# Mutating a nanobody against a Leptospira LigB-like protein

The target is a LigB-like protein from Leptospira interrogans, possibly a single domain of it: MPAALVSISVSPTNSTVAKGLQENFKATGIFTDNSNSDITDQVTWDSSNTDILSISNASDSHGLASTLNQGNVKVTASIGGIQGSTDFKVTQALEHHHHHH

The starting nanobody: DVQLVESGGGLVQPGGSLRLSCAASESIFSGNAMAWYRQGPGEQRELVAVILKEGLVNYADSVKGRFTISRDNAKNMVYLLMSNLRPEDTAVYYCNRNGRDPWGQGTQVTVSS

Structure prediction before any mutation:
């Protein structure tokens, strides 16, 4: 049988980032032959709440997330019905730019 | 700018075969996972098969063993060989970049006696 994708691992896991900062997510595919590879630019990235965190599927920025508002979201990478995900938290903006929306 | 063009659909009897083709622009195809989706009458669009840029594949359970997805990276082409077709395979078939915009117009497959 040819190697097939078994699972997707998303990193970093369970991260917390202040509003206004960015995070680069990576997707690692794990295959039936025990190999793995970086599939960050082949998966579709999704945020459970794009008002809190947006995540790019653009060709030059796959997996780049921008923090927009405080809150908790789930970040998902998917391909062909297989998903990997992680929780992510956006906290208050740093320093003298504190404000609430 | 032509981004996705599906072809090869038609009317076929149960048990028959068809080969679908998809021509994609380089910006959609190059470096990306490609997929076939289908949408039957009154149904939501569903994934049929996906192929990674390296050629690794995955299939919906309903088509495993009957359908084969392939790609030609030199020509920016994706194919779906459908065998042992059933009436429930009747749908518009779409080629697509792993579920993302844009979408083509699709090609109709009708399996009926």
């Amino acid at each position: 049988m040819p190697a097939a994708l078994v699972s997707i691992s998303v990193s970093p896991t369970n991260s917390t980032v202040a509003k206004g900062l960015q995070e680069n997510f990576k997707a690692t595919g794990i295959f039936t032959d025990n190999s793995n590879s970086d599939i960050t630019d082949q998966v579709t990235w999704d945020s459970s709440n794009t008002d809190i965190l947006s995540i790019s599927n653009a060709s030059d920025s796959h997996g780049l997330a921008s923090t927009l508002n405080q809150g908790n979201v789930k970040v998902t990478a998917s391909i062909g019905g297989i998903q990997g995900s992680t929780d992510f938290k956006v906290t208050q903006a740093l320093e003298h730019h504190h404000h609430h929306h | 700018d032509v981004q996705l063009v599906e072809s090869g659909g038609g009317l076929v009897q149960p048990g028959g075969s068809l080969r679908l083709s998809c021509a994609a622009s380089e910006s959609i195809f190059s470096g990306n996972a490609m997929a076939w989706y289908r949408q039957g009458p009154g149904e939501q669009r569903e994934l049929v098969a996906v192929i990674l840029k390296e050629g690794l594949v995955n299939y919906a359970d309903s088509v495993k063993g009957r359908f084969t997805i392939s790609r030609d990276n030199a020509k920016n082409m994706v194919y779906l060989l459908m065998s042992n077709l059933r009436p429930e395979d009747t749908a518009v078939y779409y080629c697509n970049r792993n579920g993302r915009d844009p979408w083509g117009q699709g090609t109709q497959v009708t399996v009926s006696s």

The site on the target combines strand residues, including Phe31, Thr44, Ile79 and Ile82, with loop residues, including Pro2 to Leu5, Ile39, Asp41, Gln42 and Gly80. Numbering is sequential along each chain, with no antibody scheme.

All structures and binding effects here are model predictions, and experiments might show something different. Each variant mutates the nanobody and is compared with the parent sequence, the best design up to that point.

## 1. Positions 54 and 98

For glutamate 54 to glutamine with asparagine 98 to arginine, the predicted call is that binding is down. In the parent, Glu54 in CDR2 hydrogen-bonds to the target's Gln42, while Asn98 in CDR3 bonds to target Thr44 and nearby backbone. Arginine may be too long for that niche, but the variant has no reliable pose to check.

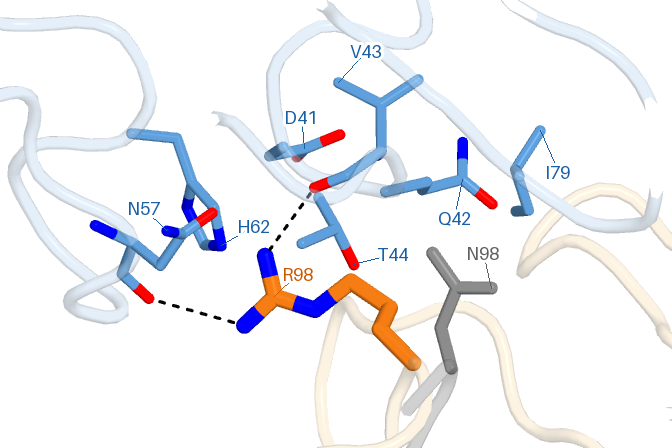
Asparagine 98 to arginine near target Gln42, Thr44 and Ile79, with the old side chain gray, the new one orange and target residues blue. Throughout, dashed lines are the polar contacts of just the one model drawn; the description keeps to bonds found in a majority of the models.

## 2. Positions 53, 98 and 100

Incorporating lysine 53 to leucine, asparagine 98 to phenylalanine and arginine 100 to serine is expected to reduce affinity sharply. Leucine cannot keep Lys53's salt bridge to target Asp41, phenylalanine lacks Asn98's polar side chain, and serine lacks Arg100's reach toward target Asn57. Any of these could explain why no convincing complex emerges.

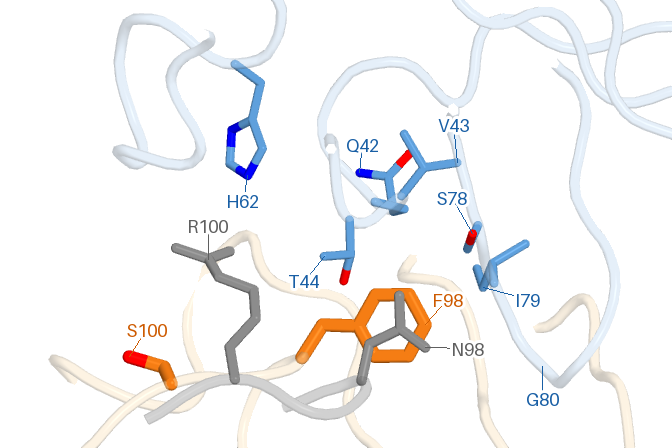
Asparagine 98 to phenylalanine and arginine 100 to serine, near target Gln42, Thr44 and Ile79.

## 3. Positions 52, 56 and 58

After leucine 52 to lysine, leucine 56 to phenylalanine and asparagine 58 to serine, predicted affinity is much reduced. Both CDR2 leucines rest against the target's Phe31, and Leu52 also meets target Ile79. A charge in that oily patch is probably costly, though the variant's placement is uncertain.

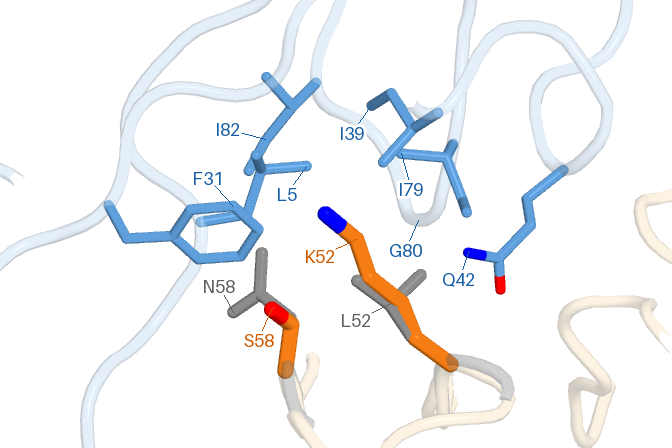
Leucine 52 to lysine and asparagine 58 to serine, overlaid on the parent's pose near target Phe31, Ile79 and Ile82.

## 4. Positions 54 and 98

What glutamate 54 to serine and asparagine 98 to valine do, basically, is cut modelled binding steeply. No dependable pose is found. Serine may fall short of target Gln42, and valine's side chain cannot make Asn98's hydrogen bonds.

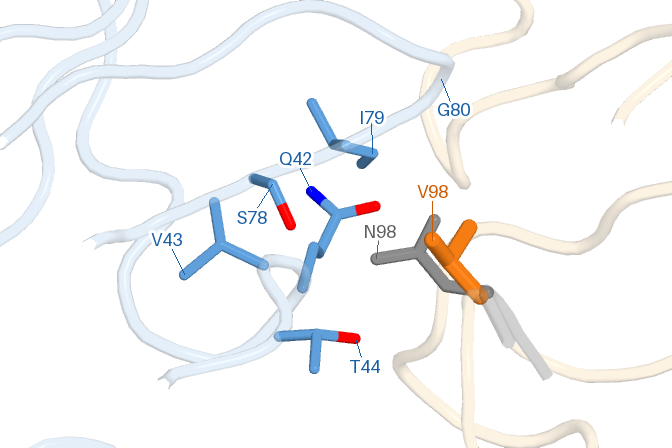
Asparagine 98 to valine, overlaid on the parent's pose near target Gln42, Thr44 and Ser78.

## 5. Positions 52 and 56

The variant with leucine 52 to histidine and leucine 56 to tyrosine falls far below the parent in predicted binding. Rigid, partly polar rings may fit poorly where the leucines touch target Phe31, although the complex is too uncertain to show this.

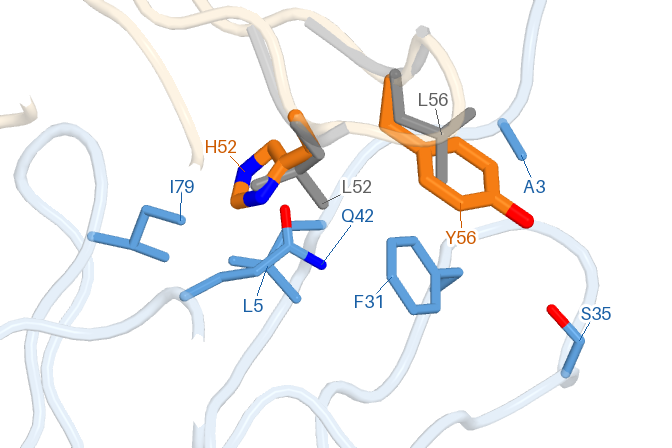
Leucine 52 to histidine and leucine 56 to tyrosine, overlaid on the parent's pose near target Ala3, Phe31 and Ile79.

## 6. Positions 56, 58 and 98

Together, leucine 56 to isoleucine, asparagine 58 to isoleucine and asparagine 98 to aspartate seem to enhance predicted affinity. Asn58 only grazed the target, whereas Ile58 nestles against its Leu5, Ile79, Gly80 and Ile82, a largely hydrophobic patch. Ile56 stays on target Phe31.

There are costs: Asp98 retains only a hydrogen bond to target Thr44, Leu52 leaves target Phe31, and Arg100 loosens from target Asn57. The new packing at 58 plausibly outweighs these, though it is not tested alone. All three mutations enter the parent sequence.

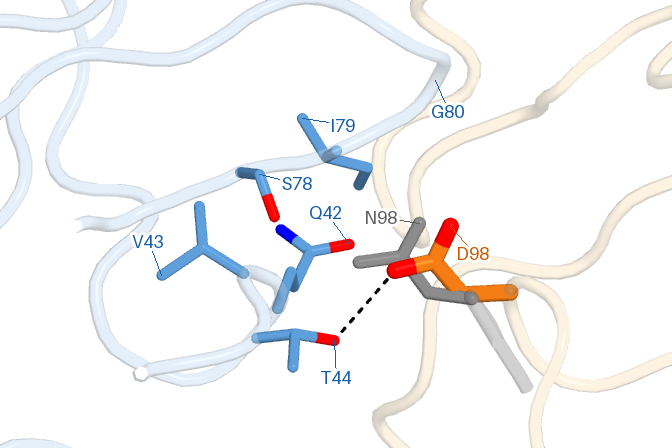
Asparagine 98 to aspartate, near target Gln42, Thr44 and Ser78.

## 7. Positions 33, 57 and 100

For alanine 33 to valine, valine 57 to serine and arginine 100 to tyrosine, the predicted call is that binding is far down. The original residues only brush the target, and the variant has no trustworthy pose, so contacts do not explain the drop.

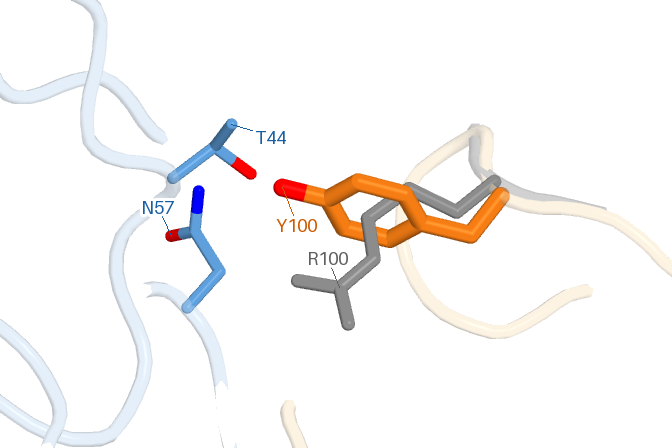
Arginine 100 to tyrosine, overlaid on the parent's pose near target Thr44 and Asn57.

## 8. Positions 53 and 58

Incorporating lysine 53 to arginine and isoleucine 58 to tryptophan is expected to reduce affinity. Arginine preserves the charge facing target Asp41, but tryptophan is much bulkier than the isoleucine lying between target Leu5 and Ile82. Crowding is a reasonable guess, with no firm pose to confirm it.

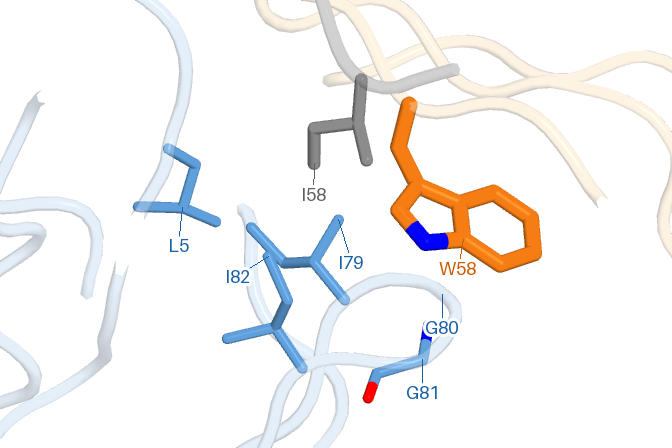
Isoleucine 58 to tryptophan, near target Leu5, Ile79 and Ile82.

## 9. Positions 33 and 54

After alanine 33 to proline and glutamate 54 to methionine, predicted affinity is greatly improved. In CDR1, Pro33 sits against the target's Gln42 and Ile79, which alanine hardly reached. Met54 replaces a hydrogen bond to Gln42 with packing. The nanobody's Gly31 gains a backbone hydrogen bond to Gln42, while its Val50 slips off target Gly80.

Proline may steady the loop, and losing glutamate removes a negative charge near an acidic stretch of the target. Both mutations are carried forward and share the credit.

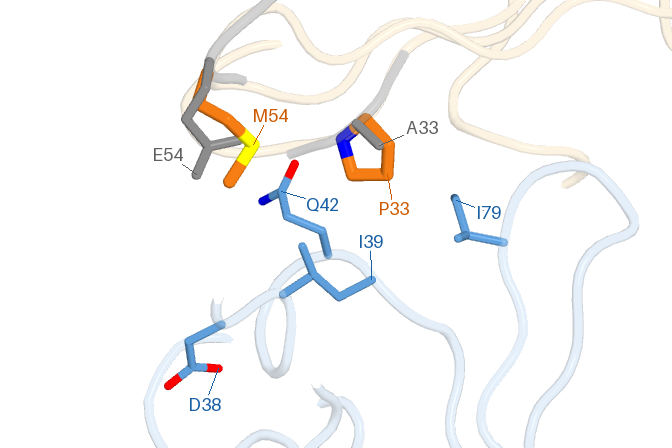
Alanine 33 to proline and glutamate 54 to methionine, near target Ile39, Gln42 and Ile79.

## 10. Positions 31 and 33

What glycine 31 to asparagine and proline 33 to tyrosine do, basically, is weaken modelled binding severely. The nanobody no longer finds a clear placement. Tyrosine may be too large for proline's spot against target Gln42 and Ile79.

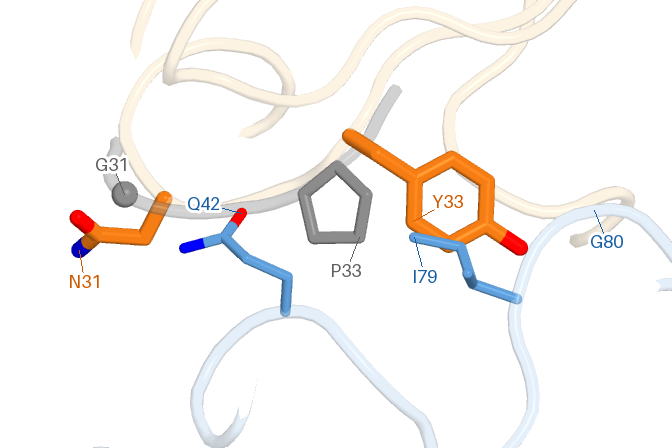
Glycine 31 to asparagine and proline 33 to tyrosine, near target Gln42, Ile79 and Gly80.

## 11. Positions 31 and 100

The variant with glycine 31 to asparagine and arginine 100 to tyrosine roughly matches the parent in predicted binding, and is not adopted. Asn31 keeps the backbone bond to target Gln42, and Tyr100 adds a hydrogen bond to target Thr44 without evident benefit. This tolerance points to Tyr33 as the problem in variant 10 and, less directly, to Val33 or Ser57 in variant 7.

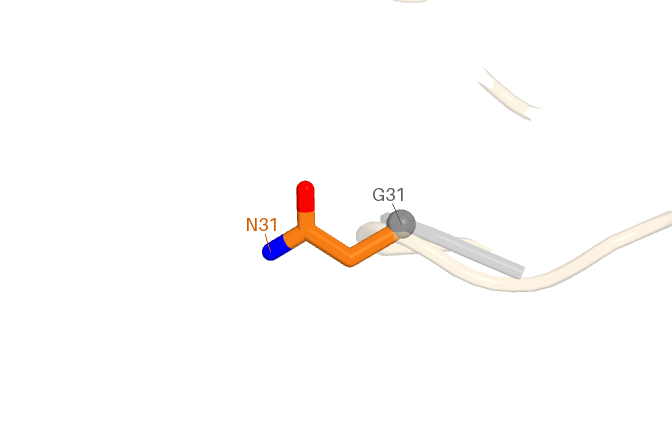
Glycine 31 to asparagine, with no target residue close enough to be drawn.

## 12. Positions 56 and 57

Together, isoleucine 56 to glycine and valine 57 to threonine seem to enhance predicted affinity. Gly56 gives up most contact with target Phe31, but Leu52 returns to it. Where valine merely skimmed target Ala4, Thr57 forms backbone-to-backbone hydrogen bonds with target Ala3 and Leu5. Met54 now lies against target Ile39.

Glycine's small size and flexibility may let CDR2 settle alongside the target's backbone. Both mutations join the parent sequence.

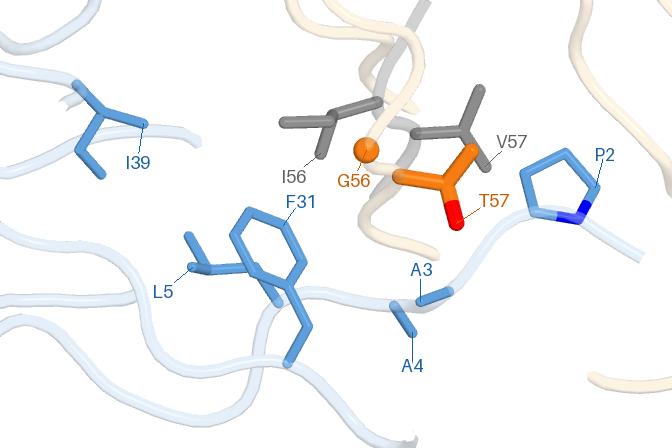
Isoleucine 56 to glycine and valine 57 to threonine, near target Ala3, Leu5 and Phe31.

## 13. Positions 31, 33 and 55

For glycine 31 to histidine, proline 33 to arginine and glycine 55 to alanine, the predicted call is that binding is far down. Arg33 touches target Ile79 and bonds to the backbone of target Gln42, but His31 loses glycine's hydrogen bond and Met54 leaves target Ile39. Ala55 remains peripheral. The loops may be shifting to accommodate larger residues.

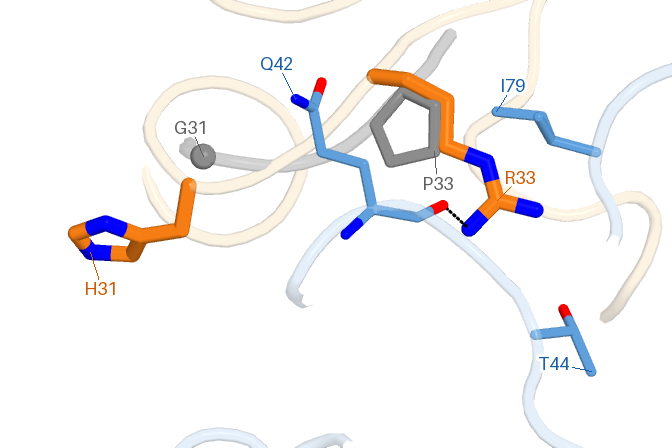
Glycine 31 to histidine and proline 33 to arginine, near target Gln42, Thr44 and Ile79.

## 14. Positions 32, 33 and 53

Incorporating asparagine 32 to histidine, proline 33 to tyrosine and lysine 53 to asparagine is expected to reduce affinity greatly. His32 stays marginal, Tyr33 keeps target Ile79 but loses target Gln42, and Asn53 forfeits the salt bridge to target Asp41. Gly31's hydrogen bond and Val50's packing also disappear. Met54's new contact with target Ser37 apparently cannot compensate.

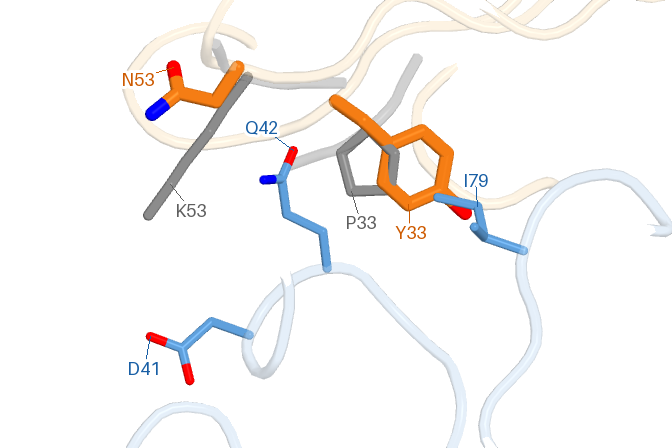
Proline 33 to tyrosine and lysine 53 to asparagine, near target Asp41, Gln42 and Ile79.

## 15. Positions 33, 53 and 58

After proline 33 to glycine, lysine 53 to serine and isoleucine 58 to alanine, predicted affinity is much reduced. Each mutation shrinks a contacting side chain. Losing both the salt bridge and packing around target Ile79 would explain the lack of a credible pose.

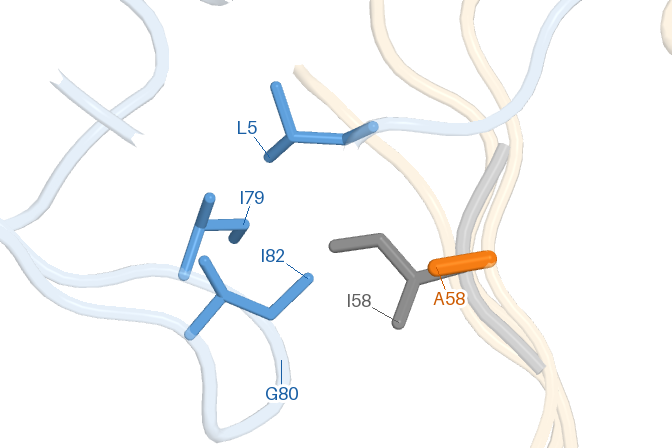
Isoleucine 58 to alanine, overlaid on the parent's pose near target Leu5, Ile79 and Ile82.

## 16. Positions 32 and 33

What asparagine 32 to isoleucine and proline 33 to phenylalanine do, basically, is lower modelled binding sharply. The pose is unresolved. Asn32 has little contact to lose, so suspicion falls on another large ring replacing proline against target Gln42 and Ile79.

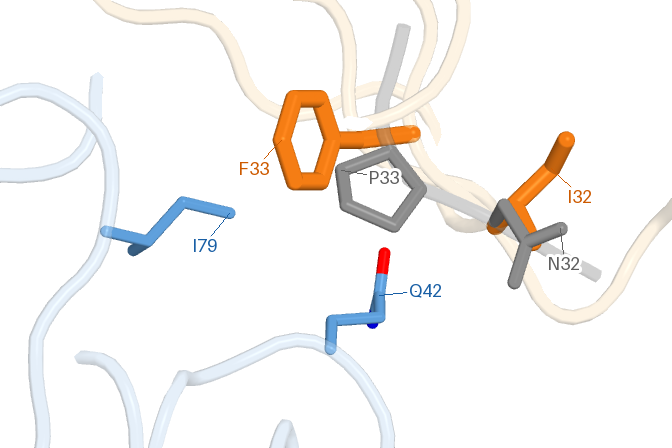
Asparagine 32 to isoleucine and proline 33 to phenylalanine, near target Gln42 and Ile79.

## 17. Positions 33 and 57

The variant with proline 33 to glutamine and threonine 57 to isoleucine trails the parent badly in predicted binding. Ile57 preserves the backbone pairing and adds packing on target Pro2 and Ala4. However, Gln33 loses target Ile79, Gly31 loses its bond to target Gln42, and Met54 leaves target Ile39. Removing proline looks the likelier cause.

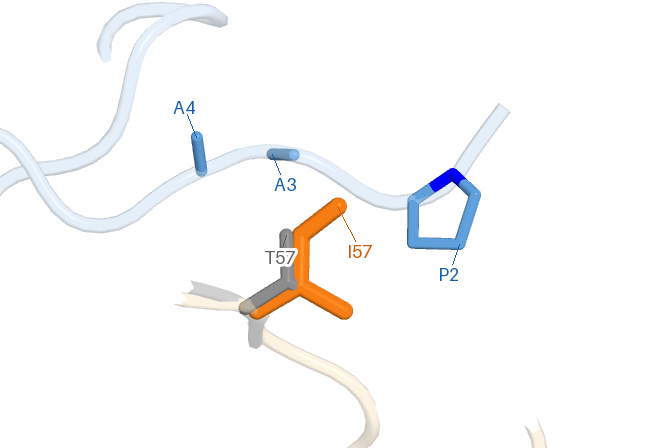
Threonine 57 to isoleucine, near target Pro2, Ala3 and Ala4.

## 18. Positions 33 and 98

Together, proline 33 to arginine and aspartate 98 to serine seem to diminish predicted affinity steeply. By now Asp98 only grazes target Thr44, so losing proline's compact fit may matter more, though no reliable complex is available to inspect.

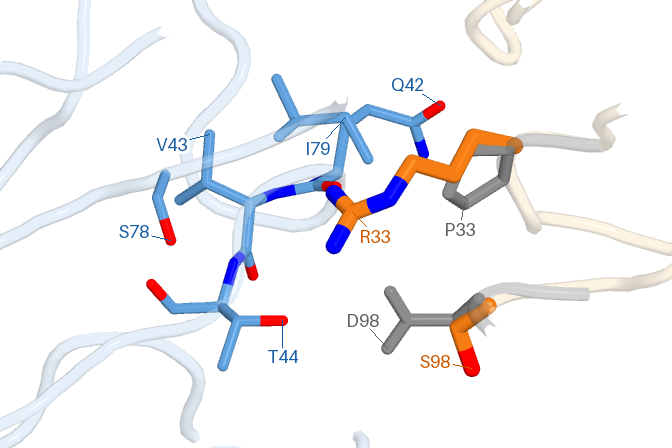
Proline 33 to arginine and aspartate 98 to serine, overlaid on the parent's pose near target Gln42, Thr44 and Ile79.

## 19. Positions 32 and 54

For asparagine 32 to aspartate with methionine 54 to glycine, the predicted call is that binding is down. Neither new residue holds a steady contact. Methionine's packing on target Ile39 is gone, as is Gly31's bond to target Gln42, and either loss could contribute.

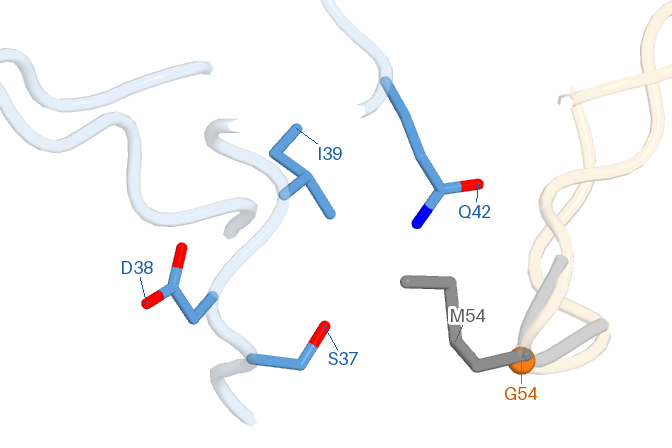
Methionine 54 to glycine, near target Ser37, Ile39 and Gln42.

## What this target wants

The best design overall is variant 12: DVQLVESGGGLVQPGGSLRLSCAASESIFSGNPMAWYRQGPGEQRELVAVILKMGGTIYADSVKGRFTISRDNAKNMVYLLMSNLRPEDTAVYYCNRDGRDPWGQGTQVTVSS

It differs from the start by Pro33, Met54, Gly56, Thr57, Ile58 and Asp98. Its interface is confidently modelled, and its predicted binding is far better.

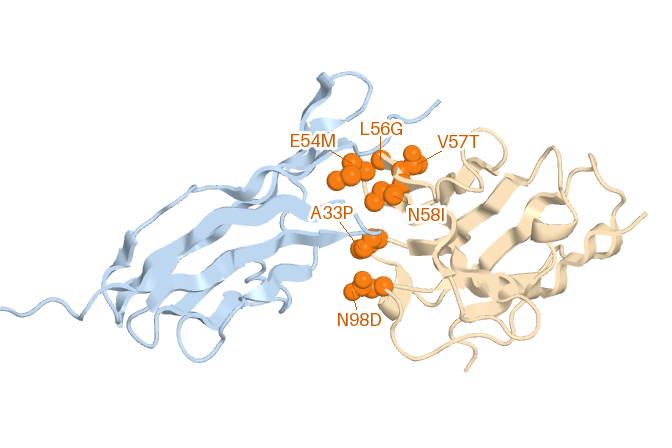
The final complex, with the target pale blue, the nanobody pale orange and side chains that differ from the start as orange spheres.

The predictions favor an interface carried mainly by CDR2, with support from CDR1. Medium-sized hydrophobic side chains cover the target's nonpolar surface: Ile58 on its Leu5, Ile79 and Ile82, Leu52 on its Phe31, and Met54 on its Ile39. Val50 and framework Leu47 add contact with target Ile79 and Gly80, respectively.

Around target Gln42, the predictions favor a compact proline at nanobody position 33, backbone hydrogen bonds from positions 31 and 53, and a lysine at 53 to pair with target Asp41. Glycine 56 with threonine 57 suits backbone pairing with target Ala3 and Leu5. Asparagine at 31 and tyrosine at 100 appear tolerated.

Because mutations always come in groups, the cautions are inferences. The predictions argue against replacing Pro33, putting charged or polar residues at 52, giving up Lys53, making 58 much larger or smaller, and placing aromatic rings at 56 or bulky or hydrophobic side chains at 98.